# Substitutions in a nanobody against a Moraxella PIN domain protein

The target is a PIN domain-containing protein from Moraxella.

Target sequence: MKTISIDTNILARYFLGDDIDQQEMALQLLSNYQCFVPITVILELAWVLQSYDKSKLSVIESILILSKLPTIILEHKQAVISAMRWAIEGMDIADAIHLAIAKQYDYLPLSSFDKRFINKSKSIDNAPICQTVKSLIEQ

Starting nanobody, numbered sequentially along the chain: EVQLVESGGGQVETGGSLRLSCQASGSTSDILGMAWFRQRPGKEREFVATIIISLGLITYGSSVKGRFTISRDNAKSTVYLQMNSLKPEDTAVYYCYAGLDFSESWGQGTQVTVSS

Predicted structure:
């Protein structure tokens, strides 16, 4: 089976079903090809689904469904799954993805100005280390 | 945790039909989707059909579209694969699959043999 890449619009039609003909075309694509999904498309998909008033939990579920589809090849799949676990526990979806990628390469701590992100990462058991910029430069 | 048990396999002549069943037990409310895969002799495991529970979306592999139908019975936590117009090329071990949020489960498989 040939491998192709797909963009956010295809996944949006698949999950939203707001255009029945394009949803059917997306289903046909998934039947005939291995479909690579870049990590940047996952980030964009999260934003798009939220713009259609999907709850955070519904967005997380959609991303987890992608990780289980047999013809989807998800870039950094295990990092994305870890990110969704932290997102369920309250971390912002984009923040969780950023942190999961940093952990995958062991390029820690993740530096941020966002105290809410840092505090959330500390409150989740076994989440990777985040630190403020100030903390890192005053060492 | 989810356990999956396949049944309904057997031997059938070319052009015949079989209906496979997959009964799920355990934490079945956590299932995002269920699927059938098959492994033909000397081949890697391949996708046959998928049903996404929350969306009701069904996808078929191109080699079985129009001949096979996936369905489910929520009351019994059971997924079916109706296989019509069977060909010798459909001879395989058929596996049930369940995808959950952070894990997955596979059945042990059921043999389907299609004779000439």
């Amino acid at each position: 089976m040939k491998t192709i890449s797909i963009d956010t619009n295809i996944l949006a039609r698949y999950f939203l079903g707001d255009d029945i003909d394009q949803q059917e075309m997306a289903l046909q694509l998934l039947s005939n090809y291995q479909c690579f999904v870049p990590i940047t498309v996952i980030l964009e998909l999260a934003w798009v689904l939220q713009s259609y008033d999907k709850s955070k939990l519904s967005v997380i579920e959609s991303i987890l469904i992608l990780s289980k589809l047999p013809t989807i090849i998800l870039e950094h799949k295990q990092a994305v799954i870890s990110a969704m676990r932290w997102a369920i526990e309250g971390m912002d979806i984009a923040d969780a993805i950023h942190l999961a990628i940093a952990k995958q390469y062991d390029y820690l701590p993740l530096s941020s100005f966002d105290k809410r992100f840092i505090n959330k990462s500390k409150s989740i058991d076994n989440a990777p280390i985040c630190q403020t910029v100030k903390s890192l430069i005053e060492q | 945790e989810v356990q999956l048990v396949e049944s309904g396999g057997g031997q059938v002549e070319t052009g015949g039909s079989l209906r496979l069943s997959c009964q799920a037990s355990g934490s079945t409310s956590d299932i995002l989707g269920m699927a059938w895969f098959r492994q033909r002799p000397g081949k890697e495991r391949e996708f046959v059909a998928t049903i996404i529970i929350s969306l009701g979306l069904i996808t078929y592999g191109s080699s079985v579209k129009g001949r096979f139908t996936i369905s489910r019975d929520n009351a019994k936590s059971t997924v079916y694969l109706q296989m019509n117009s069977l060909k010798p090329e459909d001879t395989a071990v058929y596996y049930c699959y369940a995808g959950l949020d952070f894990s997955e489960s596979w059945g042990q498989g059921t043999q389907v043999t299609v004779s000439s």

Every structure and every verdict on binding here comes from prediction rather than measurement.

## Trial 1

What happens with aspartate in place of the binder's Leu100, in CDR3?

Result: The variant is a far poorer predicted binder than the starting design, which remains the reference, the best design so far. Leu100 makes a backbone hydrogen bond to target Lys68, whereas the variant cannot be placed reliably on the target. A backbone bond does not require leucine, so this contact alone does not explain the loss.

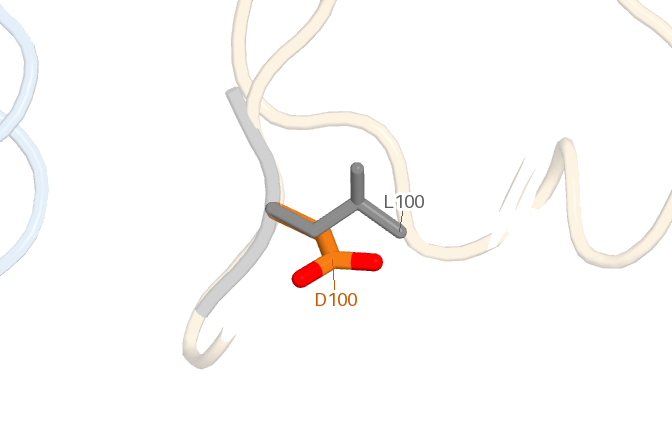
Aspartate (orange) in place of Leu100 (gray), laid onto the earlier pose, with no target residue (blue in other close-ups) near enough to draw. Only one of the repeated predictions is pictured each time, with dashes for its possible hydrogen bonds; some don't hold up in repeat predictions, and the text doesn't count them.

## Trial 2

How does glutamine fare in place of Gly99, also in CDR3?

Result: It is predicted to be severely damaging. Gly99 only grazes target Lys68, and with glutamine no dependable binding arrangement emerges. There may be too little room for a long side chain.

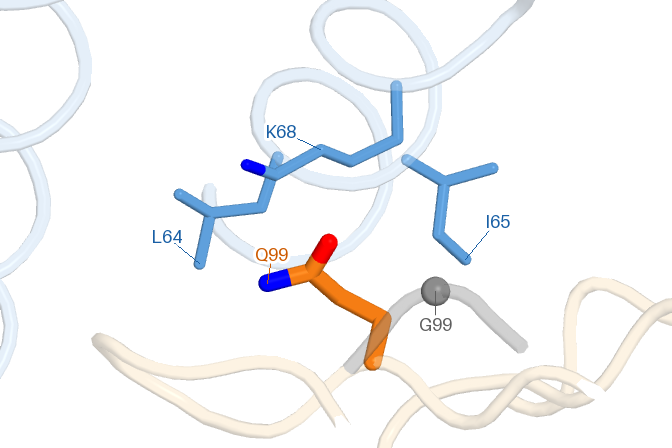
Glutamine in place of Gly99, with target Leu64, Ile65 and Lys68.

## Trial 3

What follows from serine in place of Leu32, in CDR1?

Result: By the model, binding becomes much less likely. Leu32 rests against Glu61, Leu64 and Ile65 on a target helix, while the serine variant has no convincing placement. Serine is probably too small and polar to cover this largely hydrophobic patch.

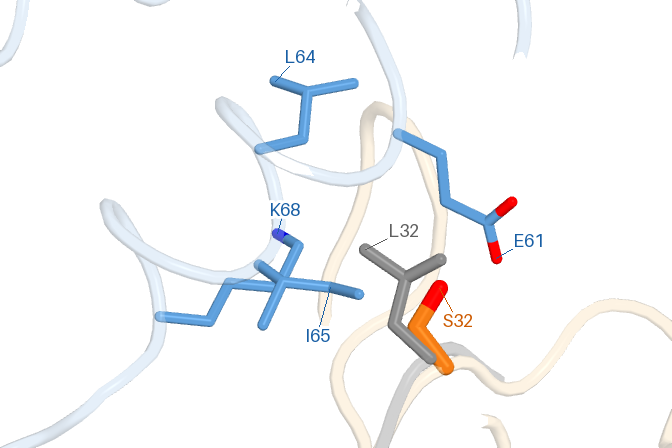
Serine in place of Leu32, with target Glu61, Leu64, Ile65 and Lys68.

## Trial 4

What about isoleucine in place of Leu32 in CDR1, together with aspartate in place of Glu104 in CDR3?

Result: This is a better predicted binder and becomes the reference. Ile32 keeps target Leu64 and Ile65 and trades Glu61 for Lys68. Glu104 had no consistent partner, but Asp104 forms a salt bridge with target Lys68.

Elsewhere, binder Thr50 meets target Pro70, binder Leu55 meets target Tyr14, and the backbones of binder Ser62 and target Ser31 share a hydrogen bond. The new charge pair plausibly helps, but neither substitution can be credited alone.

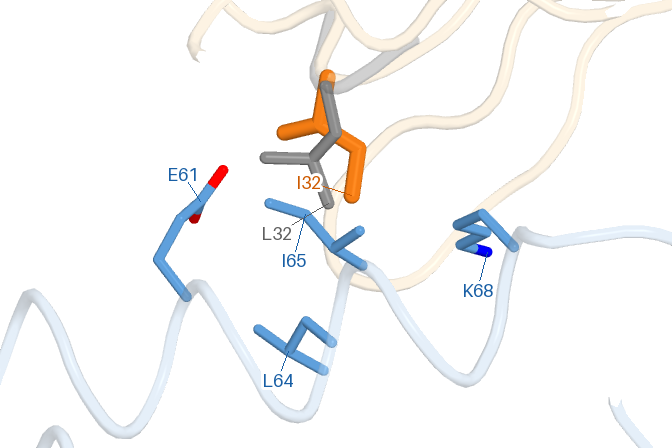
Isoleucine in place of Leu32, with target Glu61, Leu64, Ile65 and Lys68.

## Trial 5

How does the design respond to proline in place of Ile52, in CDR2?

Result: The substitution is predicted to be very harmful. Ile52 lies against target Ile65 and Leu69, and with proline the model finds no trustworthy complex. Proline may both shrink this hydrophobic contact and distort the backbone.

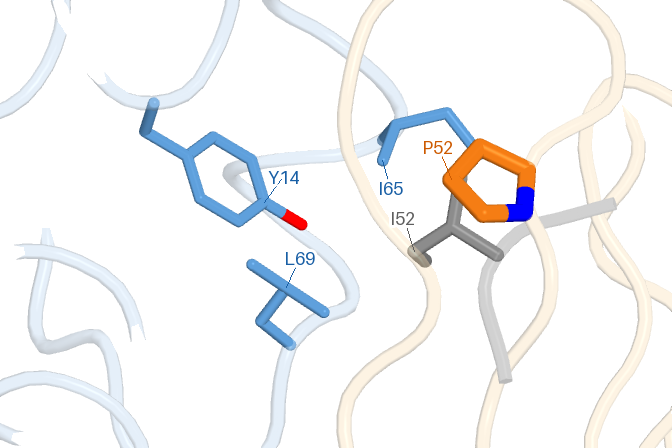
Proline in place of Ile52, with target Tyr14, Ile65 and Leu69.

## Trial 6

What comes of leucine in place of Phe102 and glutamate in place of Asp104, both in CDR3?

Result: The pair is predicted to be tolerated, with no real gain, so the reference stands. Phe102 contacts target Leu64, Ile81, Met84, Arg85 and Ile88, whereas Leu102 meets target Lys54, and Glu104 loses the salt bridge. The nanobody sits differently on the target, so the tie says little about either substitution in the earlier arrangement.

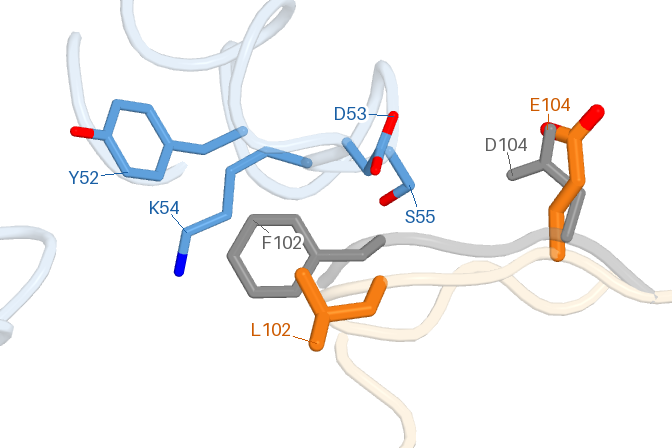
Leucine in place of Phe102 and glutamate in place of Asp104, with the old binder laid onto the new pose beside target Tyr52, Asp53, Lys54 and Ser55.

## Trial 7

What is the effect of tyrosine in place of Asp101, in CDR3?

Result: It is predicted to be advantageous and joins the reference. Asp101 touched only target Leu64, while Tyr101 also reaches Glu61 and Ile88. The contacts that binder Leu55 and Ser62 gained in trial 4 disappear. The benefit may come from the ring's wider reach, or from removing a negative charge near target Glu61.

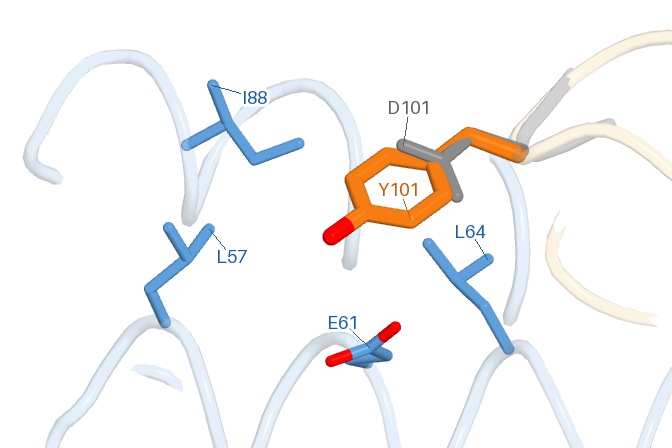
Tyrosine in place of Asp101, with target Leu57, Glu61, Leu64 and Ile88.

## Trial 8

How does tryptophan do in place of Leu55, in CDR2?

Result: The variant is a poorer predicted binder and is dropped. Leu55 touches target Phe15. Tryptophan adds target Leu49, Lys54, Ser58 and Ser62, with a hydrogen bond to the Ser58 backbone.

Other contacts form too, including a hydrogen bond from binder Ser54 to target Glu61. However, binder Phe47, Ile52 and Thr59 lose target Thr71, Leu69 and Leu30, respectively. The bulky ring seems to win local contact at the expense of the wider fit.

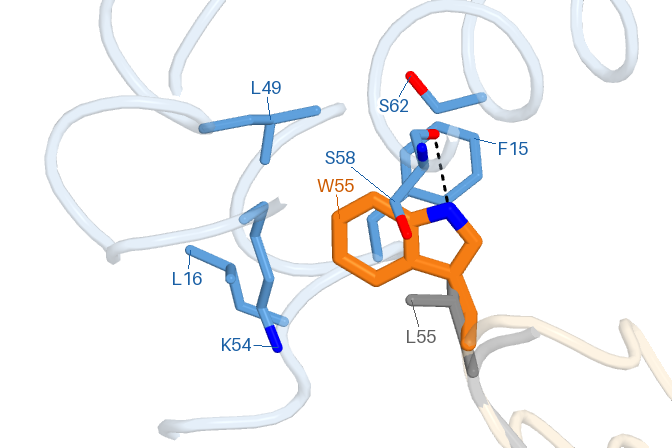
Tryptophan in place of Leu55, with the old binder laid onto the new pose beside target Phe15, Leu49, Lys54, Ser58 and Ser62.

## Trial 9

What happens with tyrosine in place of Leu55 in CDR2, plus leucine in place of Tyr101 in CDR3?

Result: The model finds this design less likely to bind than the reference. Tyr55 keeps target Phe15, adds Ile65 and hydrogen-bonds to target Ser62. Leu101 holds target Glu61 and Leu64 but loses Ile88. Among other shifts, binder Ile32 parts from target Leu64 and Ile65. Lost hydrophobic packing may be the cost, though the blame cannot be divided between the substitutions.

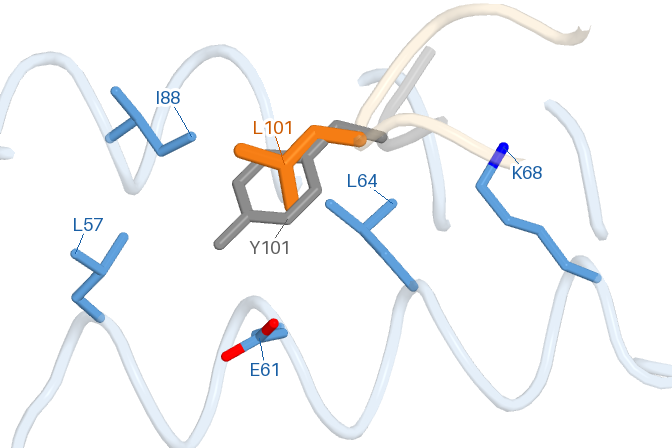
Leucine in place of Tyr101, with target Leu57, Glu61, Leu64, Lys68 and Ile88.

## Trial 10

What does glycine do in place of Ser54, in CDR2?

Result: It is predicted to be harmless but no improvement, and serine stays. Ser54 only brushes target Glu61 and Ile65, and glycine makes no lasting contact, while binder Tyr101 gains a hydrogen bond to target Glu61. The serine side chain appears to contribute little.

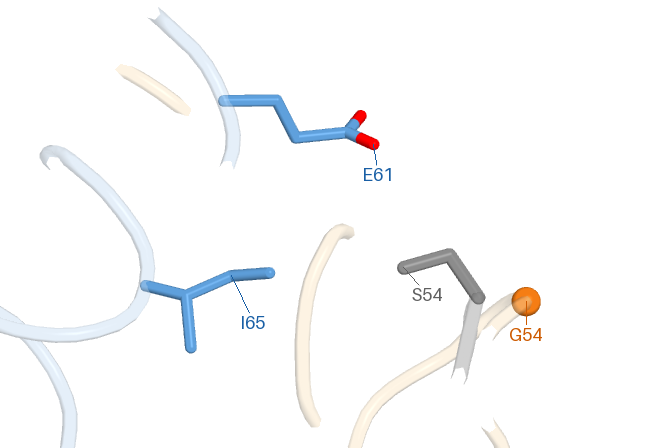
Glycine in place of Ser54, with target Glu61 and Ile65.

## Trial 11

What about alanine in place of Gly33, in CDR1?

Result: The substitution is predicted to be helpful and is carried into the reference. Gly33 had no stable target contact, and alanine merely skims target Lys68, so contacts hardly explain the gain. Alanine's more restricted backbone might steady the loop beside binder Ile32.

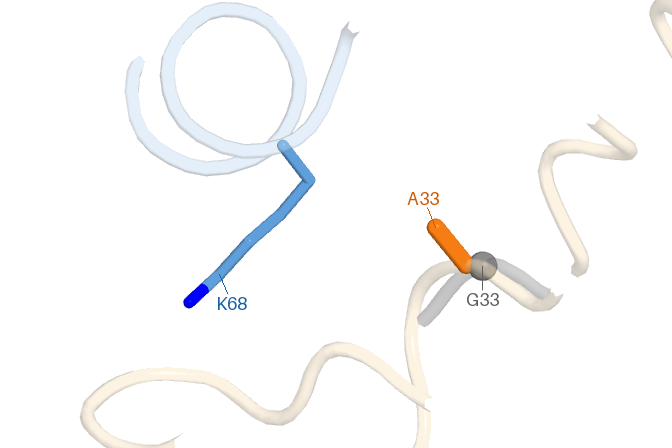
Alanine in place of Gly33, with target Lys68.

## Trial 12

How does tyrosine fare in place of Asp104, in CDR3?

Result: This gives a poorer predicted binder. The salt bridge to target Lys68 is lost, and tyrosine finds no regular partner. Since glutamate also failed to form that bridge, both the charge and the shorter length of aspartate may suit this site.

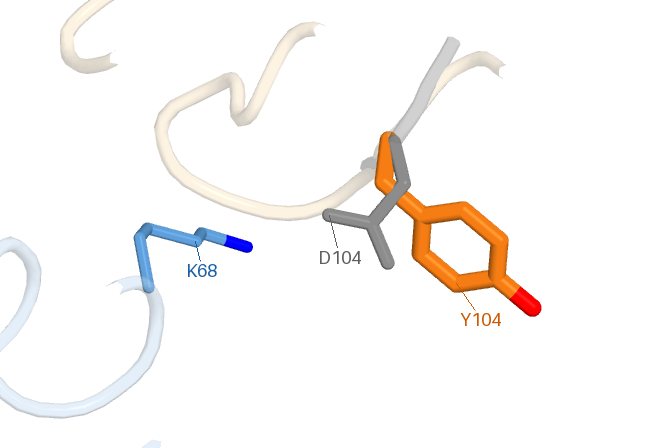
Tyrosine in place of Asp104, with target Lys68.

## Trial 13

What follows from leucine in place of Phe102 in CDR3, this time alone?

Result: It is predicted to be harmful. Leucine retains target Arg85 but gives up Leu64, Ile81, Met84 and Ile88, and binder Tyr101 also loses target Ile88. Leucine apparently cannot span the surface that the ring covers. The different pose in trial 6 may have masked this cost.

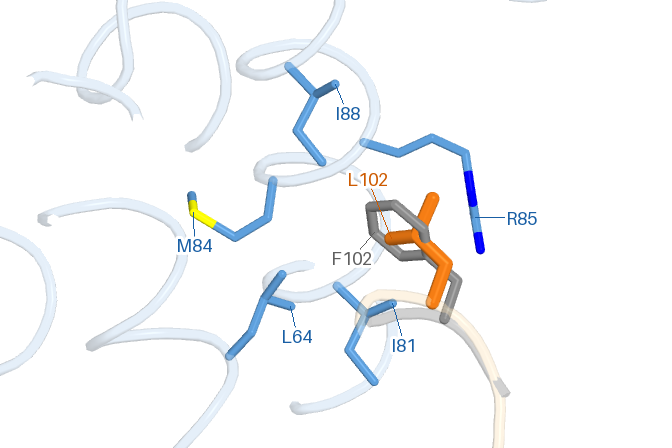
Leucine in place of Phe102, with target Leu64, Ile81, Met84, Arg85 and Ile88.

## Trial 14

What is the effect of glutamine in place of the binder's Phe102?

Result: By the model, the variant is less likely to bind, so phenylalanine stays. Of the ring's target partners, glutamine keeps only Arg85. Polar and aliphatic replacements both fall short, which suggests that a broad, flat hydrophobic side chain matters here.

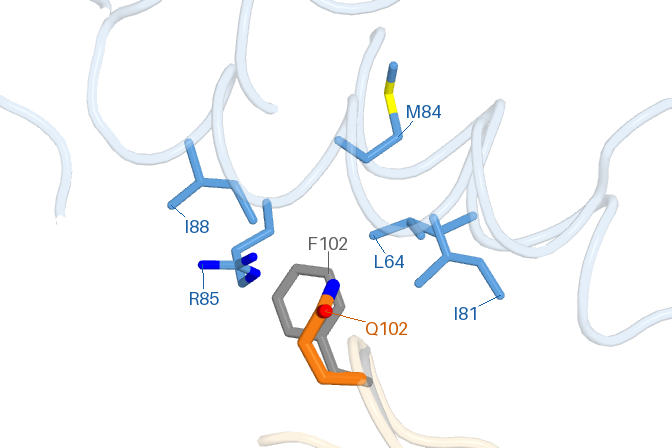
Glutamine in place of Phe102, with target Leu64, Ile81, Met84, Arg85 and Ile88.

## Trial 15

How does the design respond to lysine in place of Tyr101, in CDR3?

Result: Lysine is predicted to be tolerated, about level with the reference, which keeps tyrosine. Lys101 touches target Leu64 but not Glu61 or Ile88. Binder Ile32, which reaches target Glu61 in the current reference, loses that contact too. The tie suggests that the gain in trial 7 owes more to removing aspartate than to adding a ring, although lysine's positive charge could be offsetting lost packing.

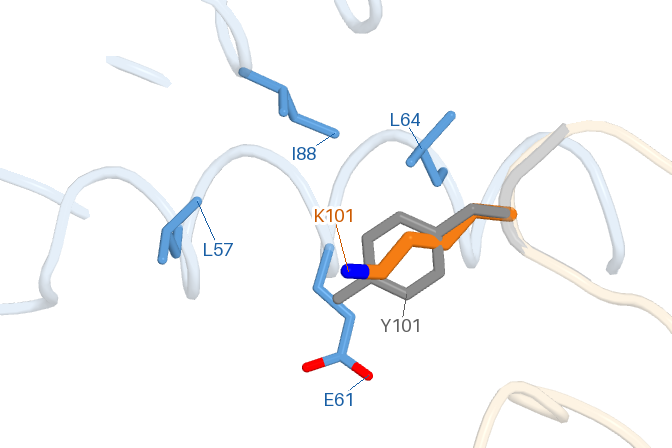
Lysine in place of Tyr101, with target Leu57, Glu61, Leu64 and Ile88.

## Trial 16

What comes of tryptophan in place of Ile32 in CDR1, with aspartate in place of Tyr97 in CDR3?

Result: The pair makes a far poorer predicted binder. Ile32 nestles against target Glu61, Leu64, Ile65 and Lys68, while Tyr97 has only a glancing contact with that lysine. The variant cannot be positioned with confidence. Tryptophan may crowd the helix, or aspartate may unsettle the base of CDR3, but the trial cannot separate these effects.

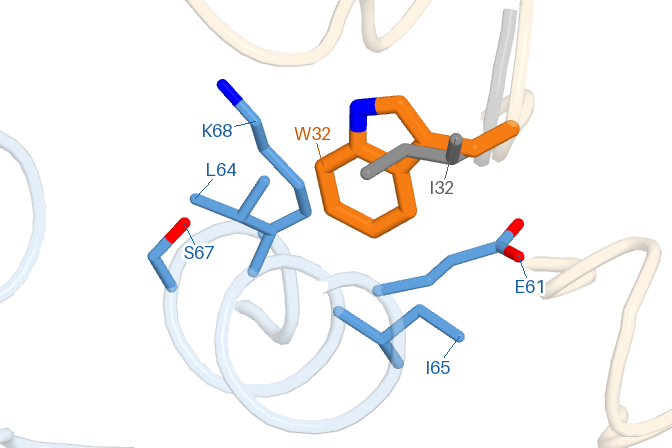
Tryptophan in place of Ile32, laid onto the earlier pose beside target Glu61, Leu64, Ile65, Ser67 and Lys68.

## The final design

The overall best is the design from trial 11, which differs from the start by carrying Ile32, Ala33, Tyr101 and Asp104. It is a far better predicted binder than the starting nanobody, and its interface is modelled with confidence.

Final sequence: EVQLVESGGGQVETGGSLRLSCQASGSTSDIIAMAWFRQRPGKEREFVATIIISLGLITYGSSVKGRFTISRDNAKSTVYLQMNSLKPEDTAVYYCYAGLYFSDSWGQGTQVTVSS

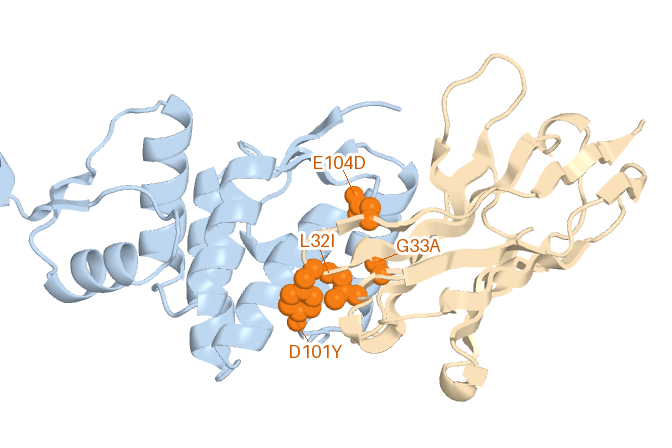
The whole final complex, with the target pale blue, the binder pale orange and the side chains that differ from the start as orange spheres.

## What this target wants from a binder

The predictions favor well-fitted hydrophobic side chains over the target's helices. Binder Ile32 covers target Leu64 and Ile65, binder Ile52 meets target Ile65 and Leu69, and the ring of binder Phe102 spans target Leu64, Ile81, Met84, Arg85 and Ile88. Target Lys68 is the polar anchor, taking a salt bridge from binder Asp104 and backbone hydrogen bonds from binder Leu100 and Ser103.

Elsewhere in the binder, the model prefers alanine to glycine at 33, leucine to tryptophan at 55, and tyrosine or lysine to aspartate at 101. Position 54 accepts serine or glycine. Framework Phe37 and Phe47 rest on target Pro70, and binder Leu57, Thr59, Tyr60 and Lys65 extend the interface, though none of these was varied.

The predictions argue against serine at binder position 32, proline at 52, glutamine at 99, aspartate at 100 and tyrosine at 104. They also disfavor pairing tryptophan at 32 with aspartate at 97 and, in this pose, giving up the ring at 102. Extra bulk deserves caution, since added contacts at one position can come with a poorer predicted fit overall.